The target was an ATP synthase F1 complex delta/epsilon subunit N-terminal domain-containing protein from Candidatus Beckwithbacteria.

Target sequence: MAEDKSKLHLIIVDPDKIIYEGDALRVFAPGKIAELALLPQHTPLYSELTAGTIKVEEVSGGNQEFKIDGGVAKIQNNELHILIGF

Starting minibinder sequence: QFRYKFPMSEVLLLFKGTVFRSALDKYLKSGKKHVDVVYKNKLFRFDIEVDGDEVEFIYRLISVQ

Modelled complex:
């Protein structure tokens, strides 16, 4: 099974639906202490997020932004799950 | 139906104010194995399963307003 270590698989969800799913080169998220920069090959991390903006640098070369009121981020094995509204 | 598993320590340390922390607190205090919450006019049930150092949350829609 091929493993791509150059990208993160990002899933942003609320309790009702998947808000975003895609591959990213880098994701910025509003951490409690400071903005988090989440990159491929990041060690396992769980973090609380505050109100702010998630910024996604897509593999395709595009950029996406999502305003949130808070949430939780879990990154492990090049998968990044951002849970909002929980 | 969705599932998320976290180390129990992370839920206790970082997840204040979430349904995950609320469900875990009720489980530890009284043994309750679920909480029901409303999100965007929908009622969801969050079941908690504890497995060693980890907790798993299984949630599903149970009704719509």
């Amino acid at each position: 099974m091929a493993e791509d270590k150059s990208k993160l698989h990002l899933i942003i969800v609320d309790p009702d639906k998947i808000i975003y799913e895609g591959d990213a080169l880098r994701v910025f998220a509003p951490g409690k202490i400071a903005e988090l920069a989440l990159l491929p090959q990041h060690t396992p991390l769980y973090s609380e997020l505050t109100a702010g903006t998630i910024k996604v640098e897509e593999v395709s070369g595009g950029n996406q932004e999502f305003k949130i009121d808070g949430g939780v981020a879990k990154i492990q094995n090049n998968e990044l799950h951002i849970l909002i509204g929980f | 139906q969705f599932r998320y598993k976290f180390p129990m320590s992370e839920v206790l340390l970082l997840f204040k104010g979430t349904v995950f922390r609320s469900a875990l607190d009720k489980y530890l205090k009284s043994g309750k194995k679920h909480v029901d919450v409303v999100y965007k006019n929908k009622l969801f049930r969050f079941d908690i399963e504890v497995d060693g150092d980890e907790v798993e949350f299984i949630y599903r829609l149970i009704s719509v307003q």

The structures and binding changes described here were computed by a prediction model rather than measured in the laboratory.

The replacement K16H, in a binder loop, was predicted to impair binding. Lys16 had only grazed target Glu48, whereas histidine formed a backbone hydrogen bond with it. However, the binder shifted: its Phe2 settled against target Val13, Asp14 and Pro15, while its Val19 and Tyr39 lost their hydrogen bonds to target Phe86 and Asp14, respectively. The losses apparently outweighed the gains, and the starting design was retained.

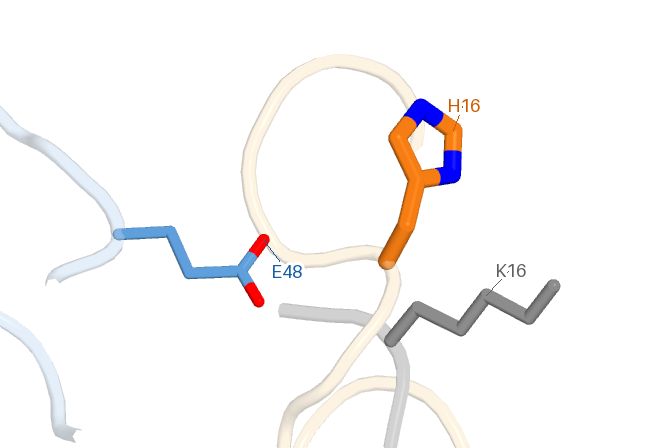
K16H beside target Glu48, with the old side chain in gray, the new one in orange and target residues in blue. The close-ups each come from a single predicted structure, whose polar contacts are dashed; the text counts only contacts that most of the models share.

F2M, in the binder's first strand, gave a better predicted binder. Phe2 had made only glancing contact with target Pro15, and the more flexible methionine had no consistent target partner, so the contacts did not explain the gain. This mutant became the best design so far, and Met2 was carried forward.

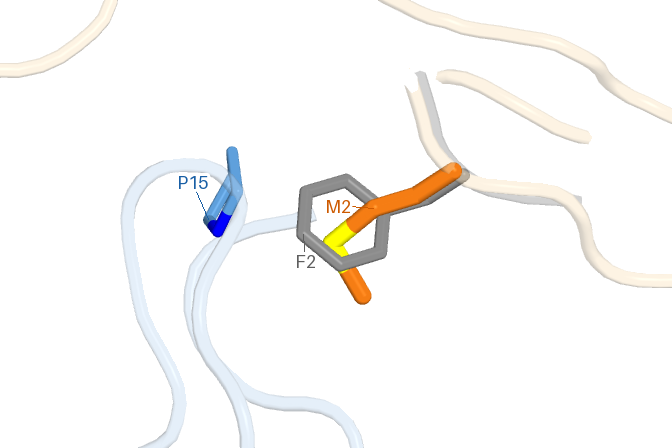
F2M near target Pro15.

With K40M, predicted affinity fell. Lys40, in a binder loop, had lain near the like charge of target Lys17. Methionine removed that charge but merely brushed target Phe86. The binder moved, bringing its Met2 against the target while breaking the Val19 and Tyr39 hydrogen bonds, as K16H had done. Any relief of repulsion seemed insufficient to compensate, and Lys40 was kept.

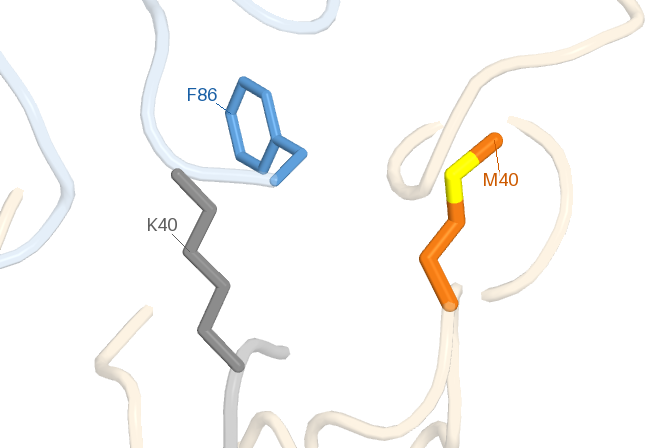
K40M near target Phe86, with the old binder superimposed on the new pose.

P7F was predicted to diminish binding greatly. Pro7, in the first binder strand, had rested against target Tyr46, but the mutant could not be placed on the target with confidence. Although phenylalanine can pack well with tyrosine, it lacks proline's compact shape and backbone restraint, either of which may have mattered here.

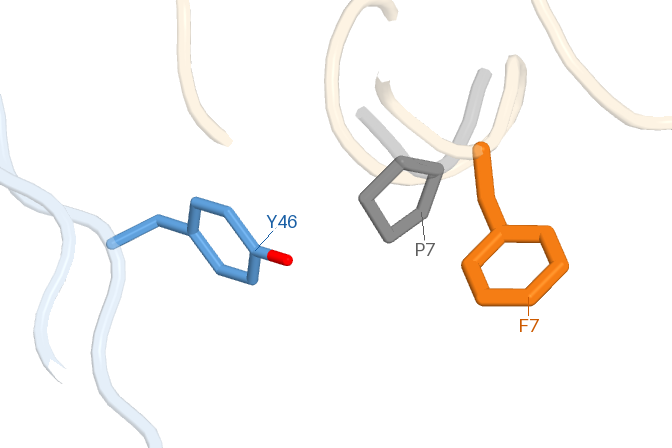
P7F beside target Tyr46.

The F46I mutant was inferior by the score to the best design so far. Phe46, in the binder's third strand, had packed against target Phe86, whereas isoleucine made no lasting contact. Binder Tyr4 and Tyr39 also lost their packing with target His81 and Gly85, respectively. The shorter, branched side chain probably could not reach as far as the ring.

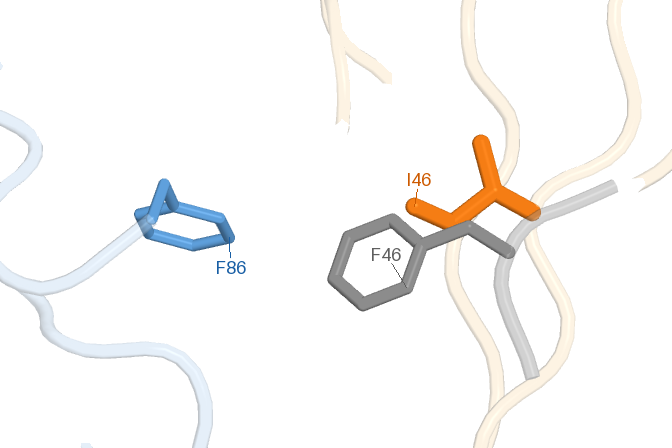
F46I near target Phe86.

Predicted affinity fell steeply with P7S. Serine did not maintain proline's contact with target Tyr46, and nearby binder residues let go as well: Phe6 left Tyr46, and Lys5 lost its backbone hydrogen bond to target Lys74. New interactions, including a hydrogen bond from binder Glu10 to target Tyr46, did not compensate. The cost of both a large and a small substitute suggested that proline's ring helped to position this strand.

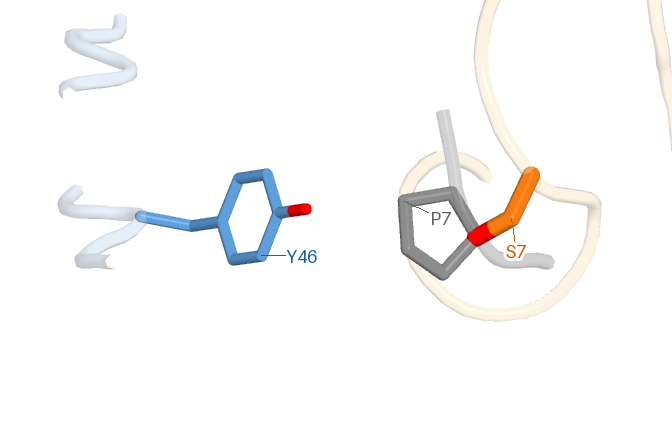
P7S beside target Tyr46.

F20L, in the second binder helix, produced a poorer predicted binder. Phe20 had spanned target Leu83 and Phe86, but leucine reached only Phe86. Hydrophobic character alone therefore seemed inadequate, with the broader aromatic ring better able to cover this patch.

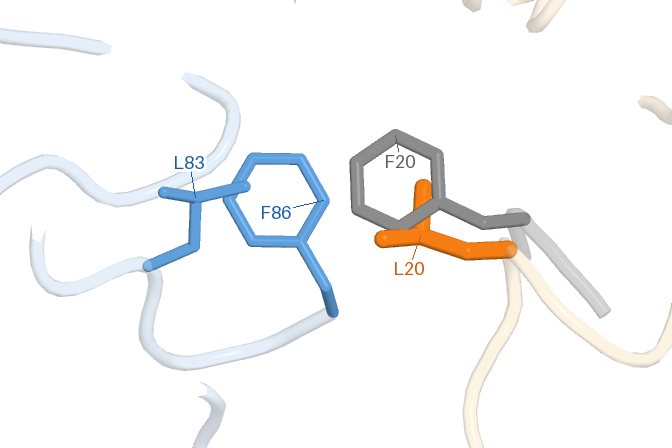
F20L with target Leu83 and Phe86.

F44N was predicted to impair binding severely. From the third binder strand, Phe44 had packed against the target loop at Pro15 and Asp16. Asparagine scarcely reached Pro15, and binder Tyr59 lost contact with that residue too, while binder Tyr39 left target Gly85. A small polar amide was probably a poor substitute for a ring that offered the proline a flat, nonpolar surface.

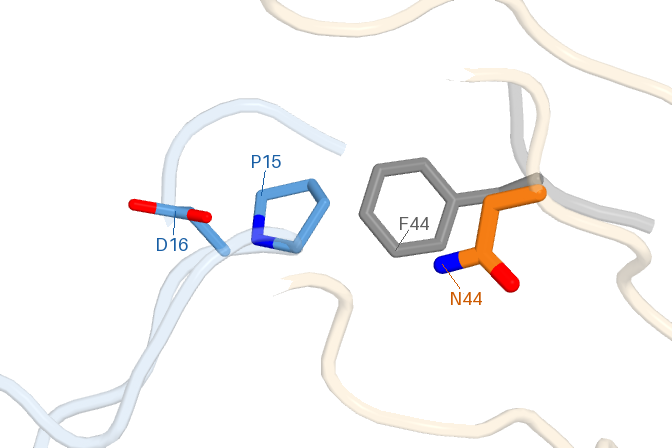
F44N with target Pro15 and Asp16.

Y39H, in the second binder strand, lowered predicted affinity. Tyr39 had hydrogen-bonded to target Asp14 and packed against Asp14, Pro15, Asp16 and Gly85. Histidine retained only the Pro15 contact, and binder Tyr4 parted from target Val13. The smaller ring presumably lacked the reach of tyrosine and its hydroxyl group.

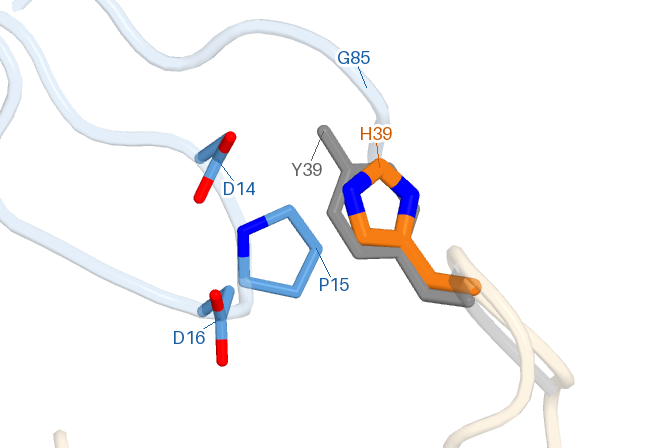
Y39H with target Asp14, Pro15, Asp16 and Gly85.

Y4F was likewise inferior by the score. Tyr4, in the first binder strand, had lain against target Val13, His81 and Leu83. Phenylalanine kept Val13 and Leu83 but exchanged His81 for Phe86. Since tyrosine had hydrogen-bonded to His81 in the starting design, its hydroxyl may have helped to hold the ring toward that polar neighbor.

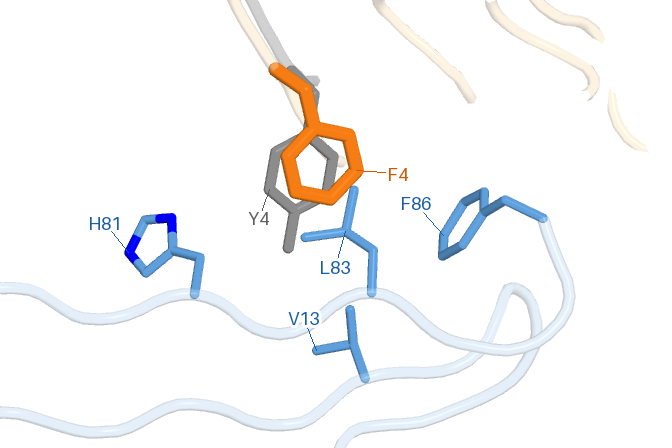
Y4F among target Val13, His81, Leu83 and Phe86.

The K42H mutant was a much poorer predicted binder. Lys42, in the third binder strand, had formed a salt bridge with target Asp16. Histidine still packed against Asp16 and hydrogen-bonded to it, but this usually uncharged side chain did not preserve the ion pair. Binder Tyr39 lost its hydrogen bond to target Asp14, and binder Tyr4 left target Val13 and His81. New packing on target Pro15 and Phe86 evidently fell short of offsetting these losses.

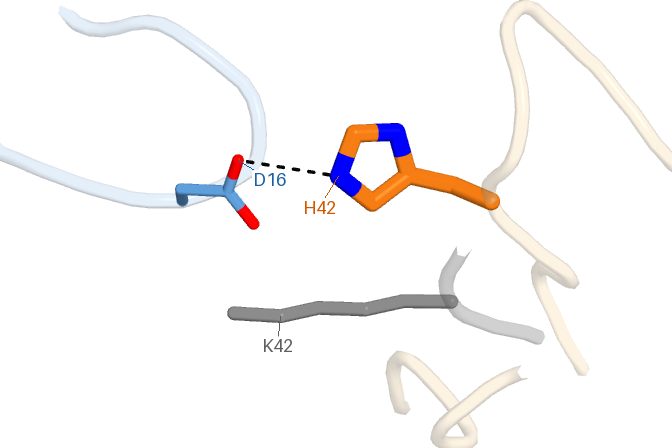
K42H beside target Asp16, with the old binder superimposed on the new pose.

V19N, in the second binder helix, was predicted to diminish binding. Like valine, asparagine packed against target Phe86 and shared a backbone-to-backbone hydrogen bond with it. The unchanged contacts offered no explanation, although a polar amide may have suited the aromatic surface less well than a nonpolar side chain.

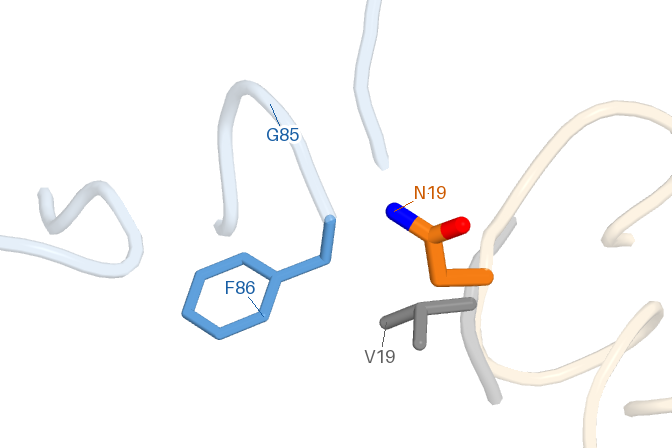
V19N with target Gly85 and Phe86.

For K42Y, predicted affinity dropped sharply, and no reliable binding arrangement emerged. Tyrosine could not reproduce the salt bridge between binder Lys42 and target Asp16. Together with K42H, this suggested that the position favored a flexible, positively charged side chain over a ring.

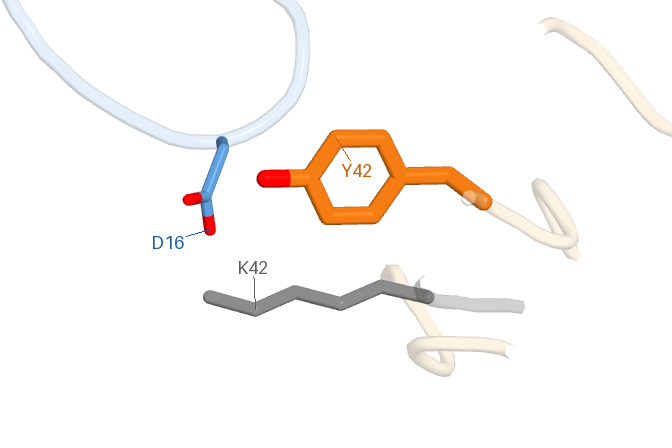
K42Y near target Asp16, with the mutant superimposed on the earlier design's pose.

V19P was predicted to improve binding. Proline kept the packing against target Phe86 but, having no backbone NH, gave up valine's hydrogen bond. The binder shifted so that its Met2 lay against target Val13, Pro15 and Lys17, while its Tyr39 withdrew from target Asp14 and Pro15. Similar shifts had accompanied the losses with K16H and K40M, so movement alone did not explain the gain. A rigid, nonpolar ring beside Phe86 may have supported the new arrangement. Pro19 joined Met2 in the best design so far.

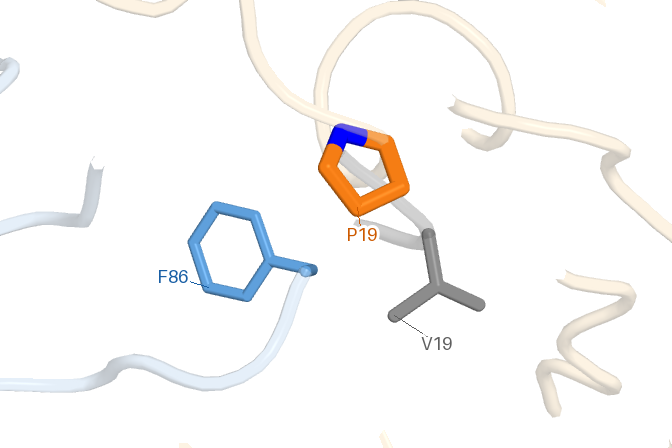
V19P beside target Phe86.

The L14I mutant, altered in the first binder helix, was superior by the score. Leu14 had by then only skimmed target Tyr46 and Glu48, whereas isoleucine packed against Ser47. Binder Met2 gained a backbone-to-backbone hydrogen bond with target Pro15, although binder Lys5 lost its bond to target Lys74. Branching closer to the backbone may have fitted this target strand more snugly. Ile14 was carried forward into the best design so far.

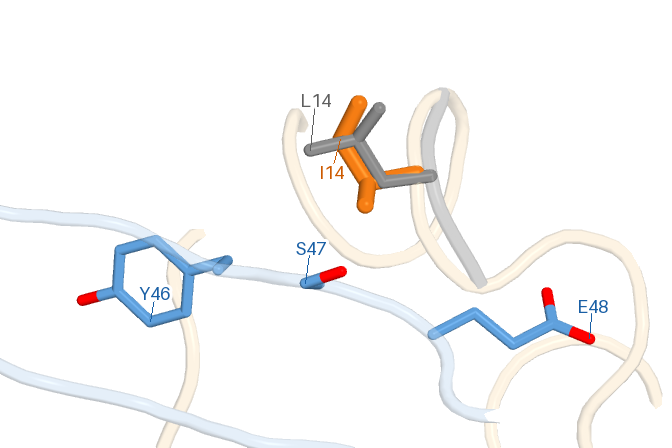
L14I with target Tyr46, Ser47 and Glu48.

Y39W was predicted to impair binding markedly. In the shifted arrangement, binder Tyr39 had packed against target Phe86, and tryptophan did the same. Elsewhere, binder Phe6 gained contact with target Val72, but binder Gln1 and Met2 lost their backbone hydrogen bonds to target Pro15, and binder Phe15 left target Ser47. The bulkier ring may have unsettled the fit, and Tyr39 was retained.

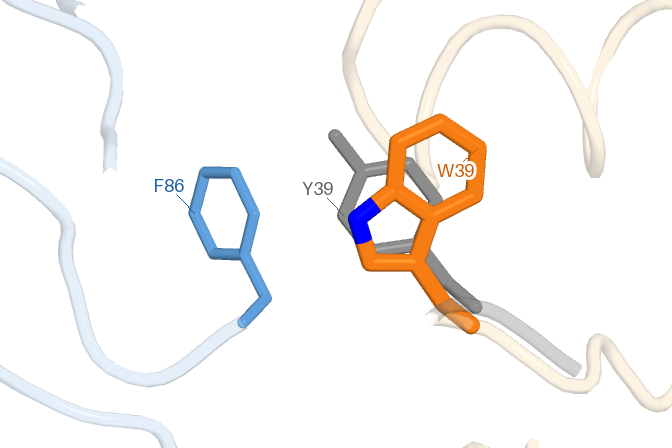
Y39W beside target Phe86.

F6L gave a far poorer predicted binder, with no dependable placement on the target. Phe6, in the first binder strand, had packed against target Tyr46, Lys74 and Leu83. The smaller, nonaromatic leucine probably could not bridge these residues, which suggested that the ring served as an anchor.

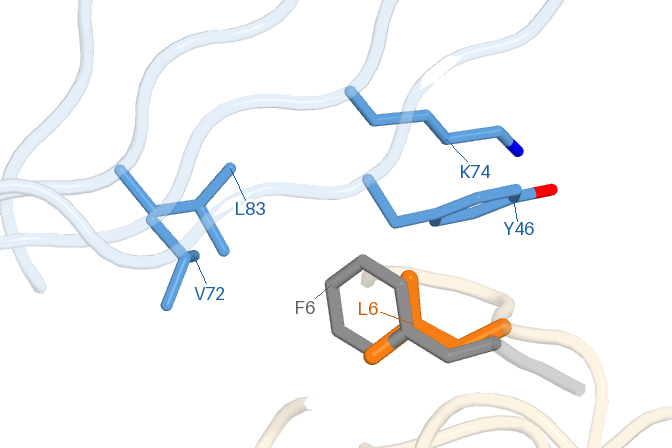
F6L among target Tyr46, Val72, Lys74 and Leu83.

The best design overall combined F2M, V19P and L14I. It was a far better predicted binder than the starting design, and its interface was modelled with confidence.

Final minibinder sequence: QMRYKFPMSEVLLIFKGTPFRSALDKYLKSGKKHVDVVYKNKLFRFDIEVDGDEVEFIYRLISVQ

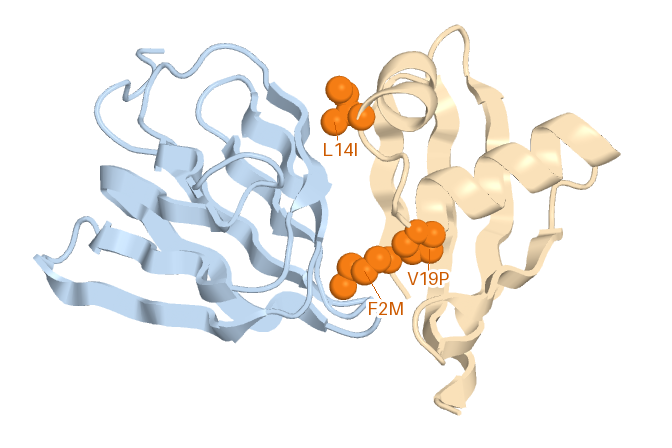
The whole final complex, with the target in pale blue, the binder in pale orange and the side chains that differ from the start as orange spheres.

For this target, the predictions favored broad nonpolar coverage, much of it aromatic. On the binder's first strand, they favored Tyr4 against target Val13, His81 and Leu83, Phe6 across target Tyr46, Lys74 and Leu83, and the rigid Pro7 against target Tyr46. Around target Phe86, they favored proline at binder position 19, phenylalanine at 20 and 44, and tyrosine rather than histidine or tryptophan at 39. Binder Phe44 also covered target Pro15, while binder Met2 lay along target Val13, Pro15 and Lys17, and binder Ile14 met target Ser47.

Lysine was preferred at binder positions 16, 40 and 42, and phenylalanine at 46, although some of these were tested only before the binder shifted. In the final model, binder Lys40 and Lys42 hydrogen-bonded to the backbone of target Asp69 and Gly85, respectively. The predictions argued against shrinking the aromatic side chains at binder positions 6, 20, 44 and 46, placing asparagine at 19 or 44, removing the hydroxyl of Tyr4, replacing Pro7, or putting a ring in place of Lys42.